Engineer: The target is a transglycosylase SLT domain-containing protein: MKACFALPLYAVSLMAQATCWDEAAYYFNLDPKLLNAIAQVESGMNPEAINVNTNGSYDVGLMQINSTHFARLRKLGVDEVLLMQDPCVSVLVGASILSQMVKTYGYTWEAIGAYNAGTSESRHGLRMRYAWKVWQRYQRLKGL

The starting minibinder is: MKSFFGKFSSDGGPLFNEEFEKYMSMNKEEQREYDLEKIKHLDKEARRLLFYLNSYMRGDGDKSIEEYEEILDKLD

In silico complex, binder last:
Amino acid sequence: MKACFALPLYAVSLMAQATCWDEAAYYFNLDPKLLNAIAQVESGMNPEAINVNTNGSYDVGLMQINSTHFARLRKLGVDEVLLMQDPCVSVLVGASILSQMVKTYGYTWEAIGAYNAGTSESRHGLRMRYAWKVWQRYQRLKGL
Amino acid sequence: MKSFFGKFSSDGGPLFNEEFEKYMSMNKEEQREYDLEKIKHLDKEARRLLFYLNSYMRGDGDKSIEEYEEILDKLD
Repeated sequence: MKACFALPLYAVSLMAQATCWDEAAYYFNLDPKLLNAIAQVESGMNPEAINVNTNGSYDVGLMQINSTHFARLRKLGVDEVLLMQDPCVSVLVGASILSQMVKTYGYTWEAIGAYNAGTSESRHGLRMRYAWKVWQRYQRLKGL
Repeated sequence: MKSFFGKFSSDGGPLFNEEFEKYMSMNKEEQREYDLEKIKHLDKEARRLLFYLNSYMRGDGDKSIEEYEEILDKLD
């Protein structure tokens, strides 16, 4: 006799969030605590966060995925509702974006800053200000 | 206690592990095969998402979407 176990929705989401840091970091060659630190800075760990930017684009979910990515993500079956309802998807997409910045800047705090401020030459200061916030969270997670 | 990760600077970064250093020493084809090996045990939908996020969103690929779909189909 085999019982089919249906986990509660909240328990499945929590378990997915817990395992997804490690899985996302594994699949994108990143540090899972770095991804967690970014989520803390971006949304305060709120998977339903929505913020509108001055240019009319908007950021959604745990990792604050920007609407400029939505056309490409939709081709993969990922829309903004899924980004908020499945925090693991948000983490995976965020890890992908971060890994692109690592390709540009190397595995550096400037790459982490670019996650938020982009790659424009004039935005170095904005990148480092954001990276400082992530660095503070990252140190706490590393056991300091 | 001082910062565990040394000085914060634009050319400093988070700590790496030996697996990451090995990955960064690979050429593009070796990295693609390494990434494919990591995802081959996942269900079809997860493999598709991760493959596209790794190859298409990162800008690593020099292949068309159709070529990437063919690679994914062979993993089934």

Analyst: All structures and binding changes here are computed predictions, unconfirmed by measurement.

Engineer: Are the binder mutations K to L at position 38 and R to W at position 58 bad news for binding?

Analyst: Yes, predicted binding suffers badly. Binder K38 originally lies against target Y26 and Y27, hydrogen bonding to the Y26 backbone and N29, while binder R58 touches target S99. Leucine cannot make those bonds, which may contribute, but the variant has no reliable modelled placement.

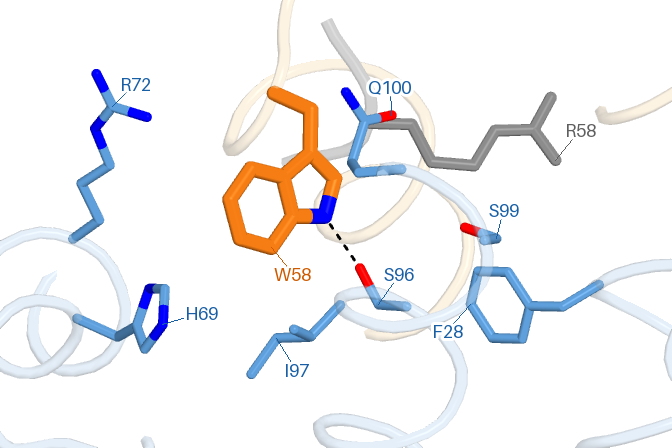
R to W at position 58, with the old side chain gray, the new orange, and target residues including S96, S99 and Q100 blue. Throughout, dashed lines are the polar contacts of just the one model drawn; the description keeps to bonds found in a majority of the models.

Engineer: Will D to E at position 11, L to Q at position 49 and L to A at position 50 let the binder engage more strongly?

Analyst: No, far less strongly, by prediction. Binder L50 sits against target Y27, F28 and L92, whereas binder D11 and L49 make only glancing contact. Alanine probably leaves that hydrophobic patch underfilled, though its effect isn't isolated.

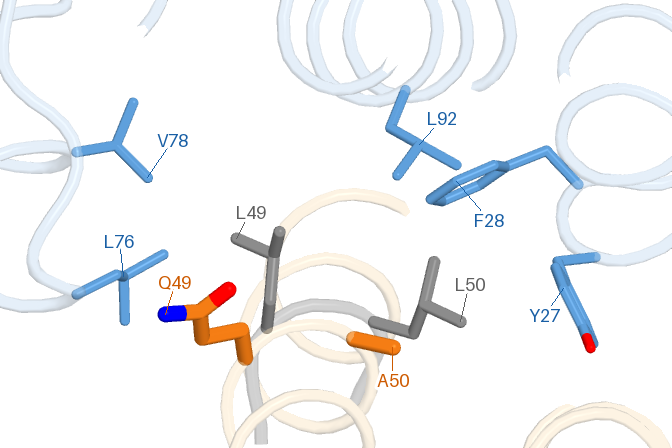
L to A at position 50 and L to Q at position 49, overlaid on the parent's pose beside target Y27, F28 and L92.

Engineer: Do D to K at position 35, L to F at position 53 and R to K at position 58 improve binding?

Analyst: No, predicted binding is much worse. Binder L53 fits among target F28, L92, V93 and S96, where a rigid ring might be too bulky. The charge reversal at binder position 35 could also matter; the new contacts are uncertain.

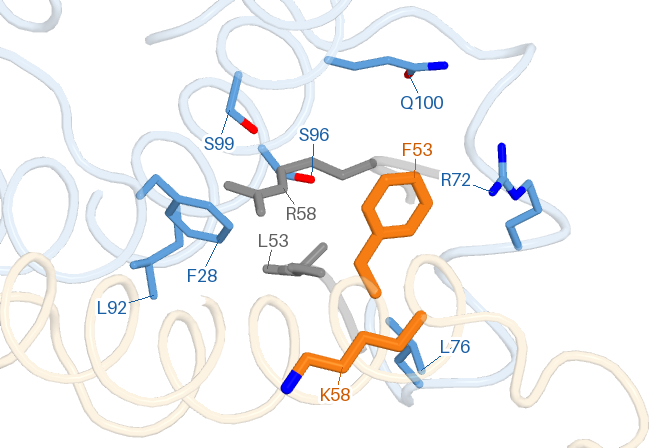
L to F at position 53 and R to K at position 58, overlaid on the parent's pose near target F28, L92 and S99.

Engineer: Judge F to Y at position 16, K to L at position 38 and I to F at position 39: does binding drop?

Analyst: Yes, it is predicted to drop steeply. Binder K38 again gives up its hydrogen-bonding amine, and binder I39, which touches target Y27, gets bulkier. Either might disturb this patch, but no dependable arrangement emerges.

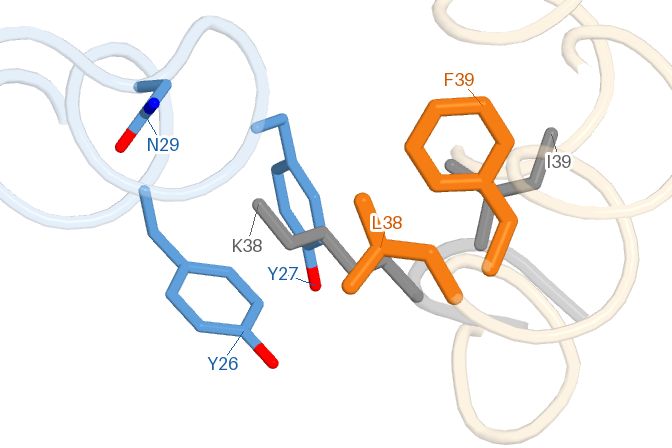
K to L at position 38 and I to F at position 39, with target Y26, Y27 and N29.

Engineer: Which way do E to I at position 19 and Y to Q at position 52 shift affinity?

Analyst: Sharply downward, the prediction says. Binder Y52 rests on target L76, and polar glutamine may cover that leucine poorly. Binder E19 has no consistent target contact, so its contribution is unclear.

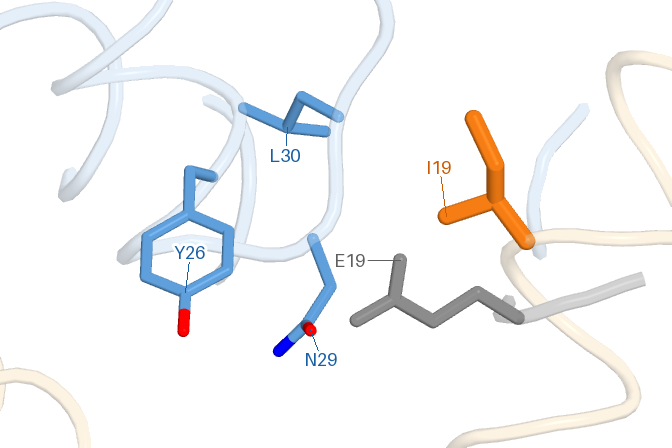
E to I at position 19, overlaid on the parent's pose with target Y26, N29 and L30.

Engineer: Do L to F at position 49, L to I at position 50 and L to F at position 53 make the association less stable?

Analyst: Yes, its computed stability falls greatly. Binder L50 and L53 share target F28 and L92, with binder L49 at the fringe. All the replacements are hydrophobic, yet the variant finds no clear fit, suggesting that shape matters here too.

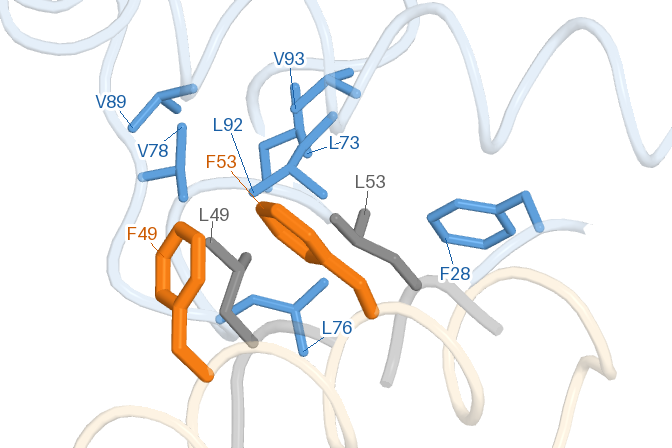
L to F at positions 49 and 53, with target F28, V78 and L92.

Engineer: Are Y to Q at position 34 and K to Q at position 38 bad news?

Analyst: Yes, expected binding suffers heavily. Binder Y34 only grazes target N29, so suspicion falls more on losing binder K38. Glutamine can hydrogen bond, but it is shorter and uncharged, and may fail to bridge target Y26 and N29.

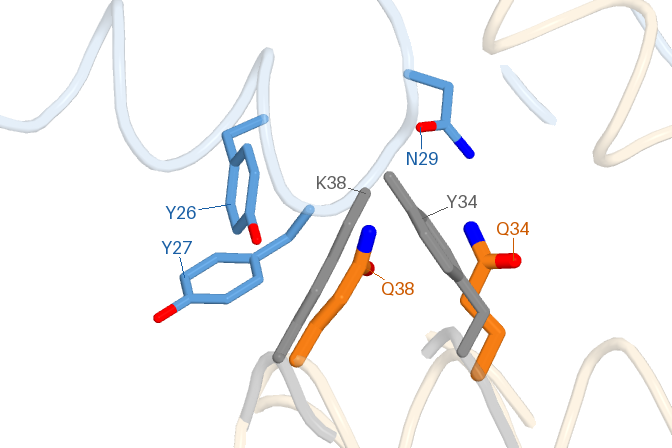
Y to Q at position 34 and K to Q at position 38, with target Y26, Y27 and N29.

Engineer: Will G to I at position 12 and L to S at position 50 strengthen engagement?

Analyst: No, modelled engagement is far weaker. Binder G12 makes a backbone hydrogen bond with target W109, and branched isoleucine may restrict that loop. Serine also removes hydrophobic bulk facing target Y27, F28 and L92. The effects can't be separated.

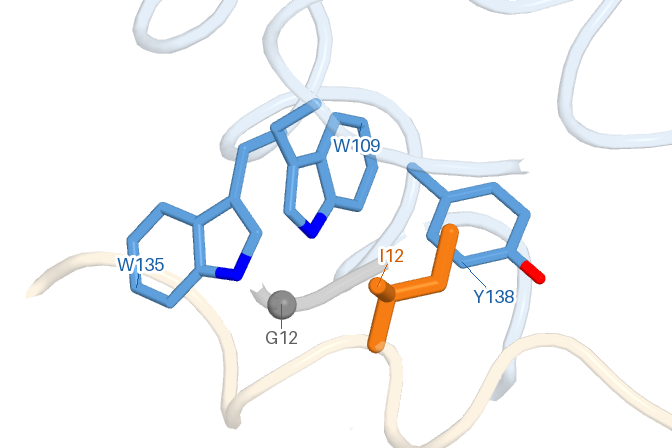
G to I at position 12, overlaid on the parent's pose beside target W109, W135 and Y138.

Engineer: Quick question: do P to V at position 14 and L to I at position 15 improve binding?

Analyst: No, it is predicted to worsen. Binder P14 nestles among target L34, Y107, W109, I112 and Y138, while binder L15 makes little contact. Adjacent beta-branched residues could reshape the loop, though its new position is unresolved.

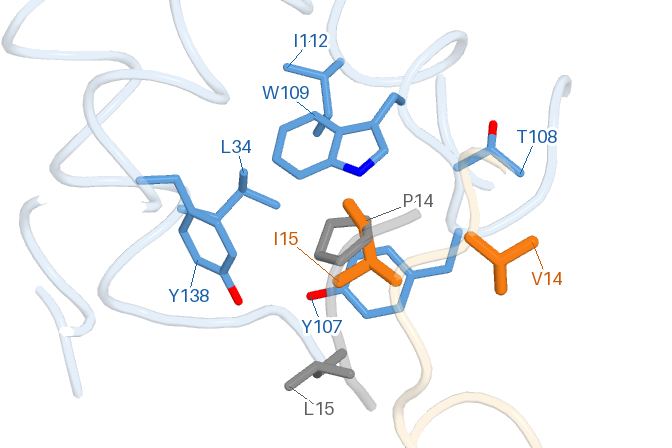
P to V at position 14 and L to I at position 15, with target Y107, W109 and Y138.

Engineer: Judge Y to L at position 23 with M to Q at position 57: does binding drop?

Analyst: Yes, predicted binding drops. Binder Q57 gains contact with target Q100, but binder L23 only brushes target N29, where tyrosine sat firmly. Binder L53 also loses target L92 and its backbone hydrogen bond to S96. Those losses appear to outweigh the gain.

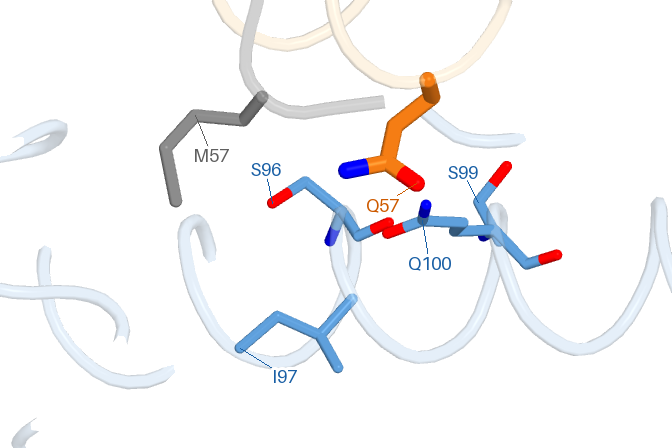
M to Q at position 57 near target S96 and Q100, with the parent overlaid on the new pose.

Engineer: Predict how F to Y at position 16 and Y to D at position 23 shift affinity.

Analyst: Downward; predicted affinity falls. Binder F16 skims target Y107, and binder Y23 leans on target N29. Short, charged aspartate probably cannot replace that ring's surface, although the new contacts can't be established.

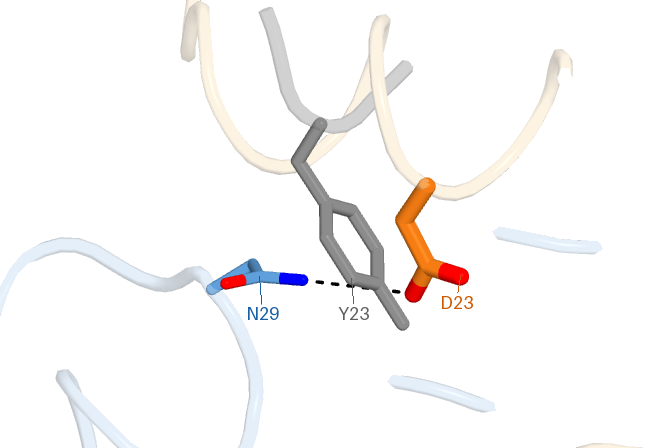
Y to D at position 23, with target N29.

Engineer: Do D to N at position 35 and D to F at position 60 destabilize the association?

Analyst: Yes, it is computed to be less stable. Binder D35 only lightly touches target Y27 and N29, but binder D60 forms a salt bridge with target K103. Phenylalanine cannot pair with that charge, a plausible cause.

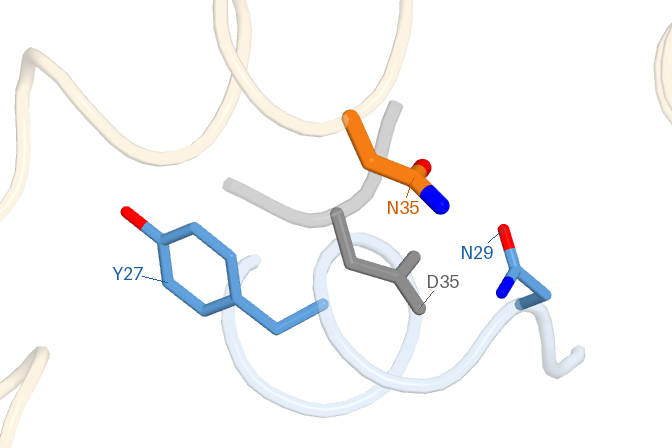
D to N at position 35, overlaid on the parent's pose beside target Y27 and N29.

Engineer: Are P to F at position 14 and Y to V at position 52 bad news?

Analyst: Yes, modelled binding suffers. Of proline's target partners, binder F14 keeps only W109, while binder V52 still reaches target L76. Binder L53 trades target F28 and its S96 hydrogen bond for L76, and binder I65 gains target K75. The gains seem insufficient.

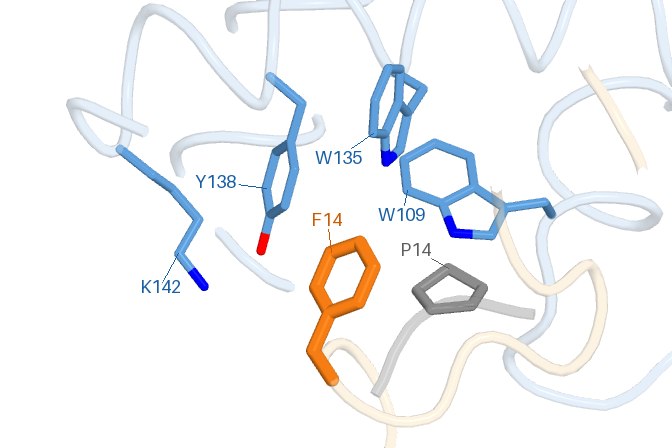
P to F at position 14 near target W109, W135 and Y138, with the parent overlaid on the new pose.

Engineer: Will P to K at position 14, I to L at position 39 and R to F at position 58 let it engage more strongly?

Analyst: Yes, far more strongly in the prediction, so this replaces the start as the parent sequence. Where arginine touched target S99, binder F58 covers target S96, I97 and Q100, plausibly suiting a flat, nonpolar ring. Binder L39 keeps target Y27.

Binder K14 makes little contact, but the binder shifts: its G13 and L15 pair backbones with target W109 and Y107, and its N17 hydrogen bonds to target N29's backbone. These may offset losses such as binder L53 leaving target F28 and L92. No single mutation can take the credit.

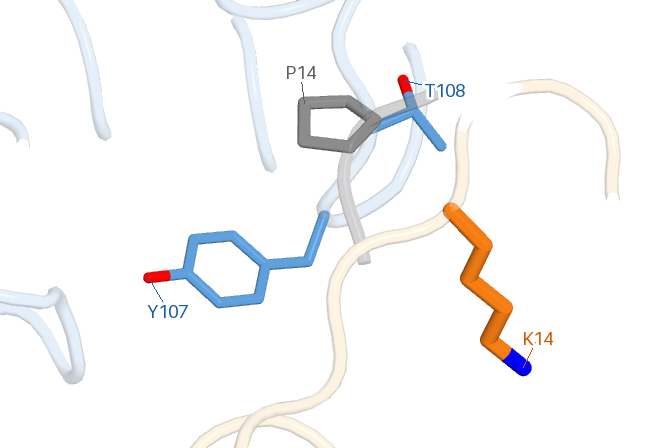
P to K at position 14 near target Y107 and T108, with the previous binder overlaid on the new pose.

Engineer: Do A to V at position 46 and Y to L at position 52 make it bind better?

Analyst: Yes, predicted binding goes up, and both join the parent sequence. Binder V46 settles against target L92, which alanine scarcely reached, perhaps filling a gap. Binder L52 keeps target L76 covered. New hydrogen bonds link binder G12 to the target backbone at W109 and E110, and binder R48 to it at L76, although those from binder N17 and Y56 disappear.

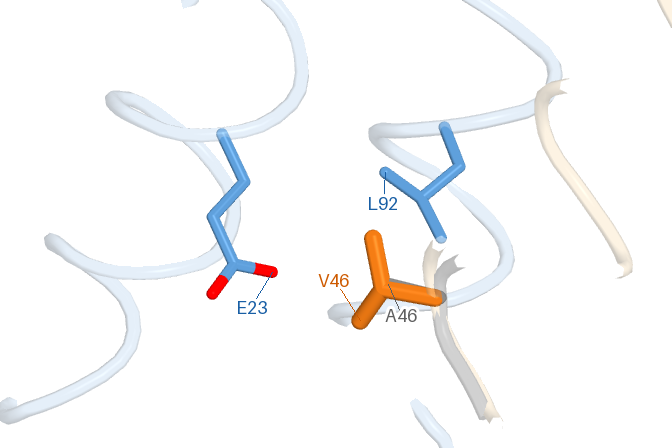
A to V at position 46, with target E23 and L92.

Engineer: Judge Y to L at position 56 with F to M at position 58: does binding drop?

Analyst: Yes, computed binding drops. Binder L56 gains a backbone hydrogen bond to target R72 but loses K75, and binder M58 misses target H69, which phenylalanine reaches. Binder M57 also loses packing against target R72 and L76. The aromatic rings may cover this surface better.

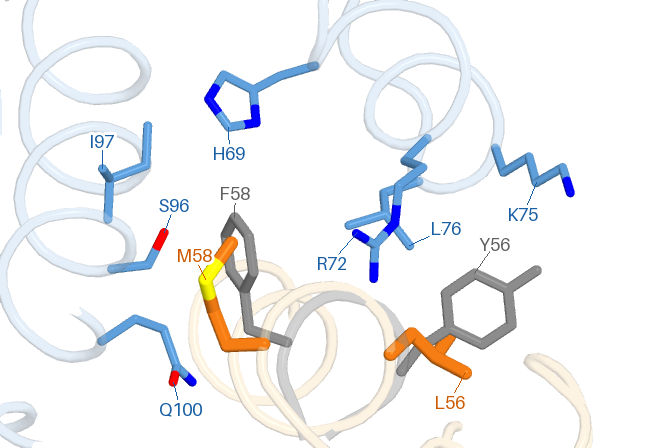
Y to L at position 56 and F to M at position 58, with target H69, K75, L76 and I97.

Engineer: Which way do L to V at position 15, N to M at position 54 and I to Y at position 65 move affinity?

Analyst: Downward, by a large predicted margin. Binder V15 keeps leucine's contacts, but binder M54 loses asparagine's hydrogen bond and packing with target Y27, and binder Y65 loses target K75. Removing the tyrosine's polar partner is one possible explanation.

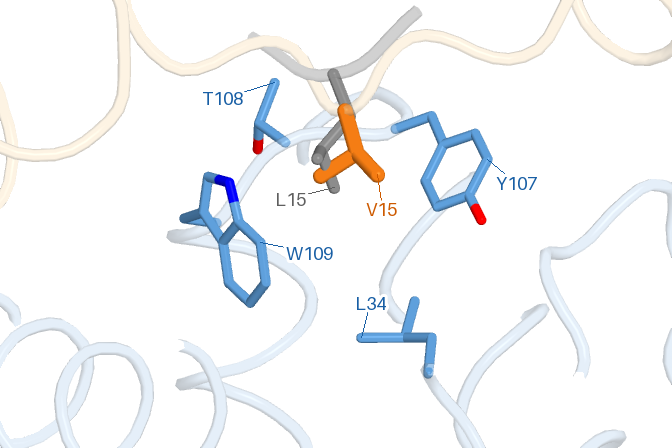
L to V at position 15, with target Y107, T108 and W109.

Engineer: Do F to L at position 8 and H to M at position 41 make the association less stable?

Analyst: No, predicted stability is about the same, and the parent sequence stays. Binder position 8 trades target W109 for M128, binder M41 gains packing against target Y26, and binder G12 loses its backbone bonds. These changes may cancel.

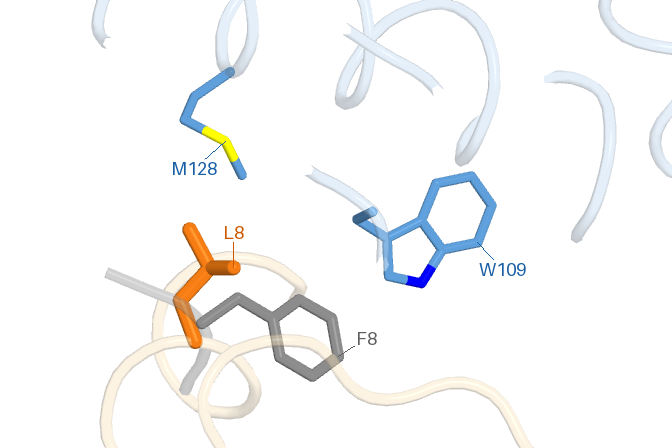
F to L at position 8, with target W109 and M128.

Engineer: Are D to P at position 43 and M to V at position 57 bad news?

Analyst: No, good news: predicted binding rises, and both are kept. Binder P43 meets target E23, whereas aspartate had no lasting contact and may have been repelled by that glutamate. Binder V57 holds target R72 and L76, including the backbone hydrogen bond to R72, but gives up H69 and L73. Valine's own contacts therefore don't explain the gain.

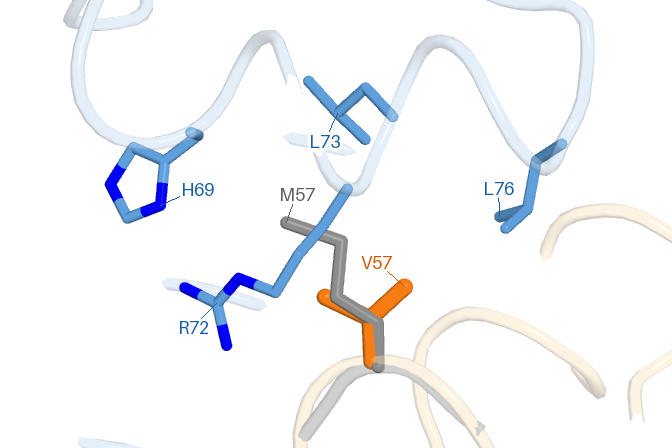
M to V at position 57, with target H69, R72, L73 and L76.

Engineer: Which design comes out best?

Analyst: That last variant, predicted to bind far better than the start: MKSFFGKFSSDGGKLFNEEFEKYMSMNKEEQREYDLEKLKHLPKEVRRLLFLLNSYVFGDGDKSIEEYEEILDKLD

It carries K14, L39, P43, V46, L52, V57 and F58, and its interface is modelled with confidence.

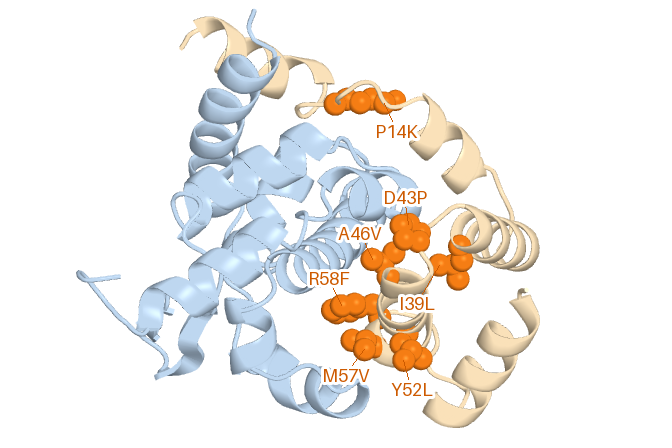
The final complex, with the target pale blue, the binder pale orange and side chains differing from the start as orange spheres.

Engineer: What does this target want from a binder?

Analyst: The predictions favor a helix with a fitted aliphatic face: binder V46, L49, L50, L52 and L53 across target Y27, F28, L76, L92 and V93. At its end, they favor aromatic Y56 against target K75 and L76, and binder F58 against target H69, S96, I97 and Q100.

They also favor precise polar partners: binder K38 for target Y26 and N29, and binder N54 for target Y27. Uncharged binder P43 suits the spot beside target E23. Binder G13 and L15 offer backbone hydrogen bonds to target W109 and Y107, with binder F4 and F20 adding aromatic packing nearby.

Variants fare worse when they replace binder K38 or N54, shrink or reshape L50, put phenylalanine at position 53, or remove the ring at position 23. Since every variant combines mutations, these preferences remain inferences about predicted binding.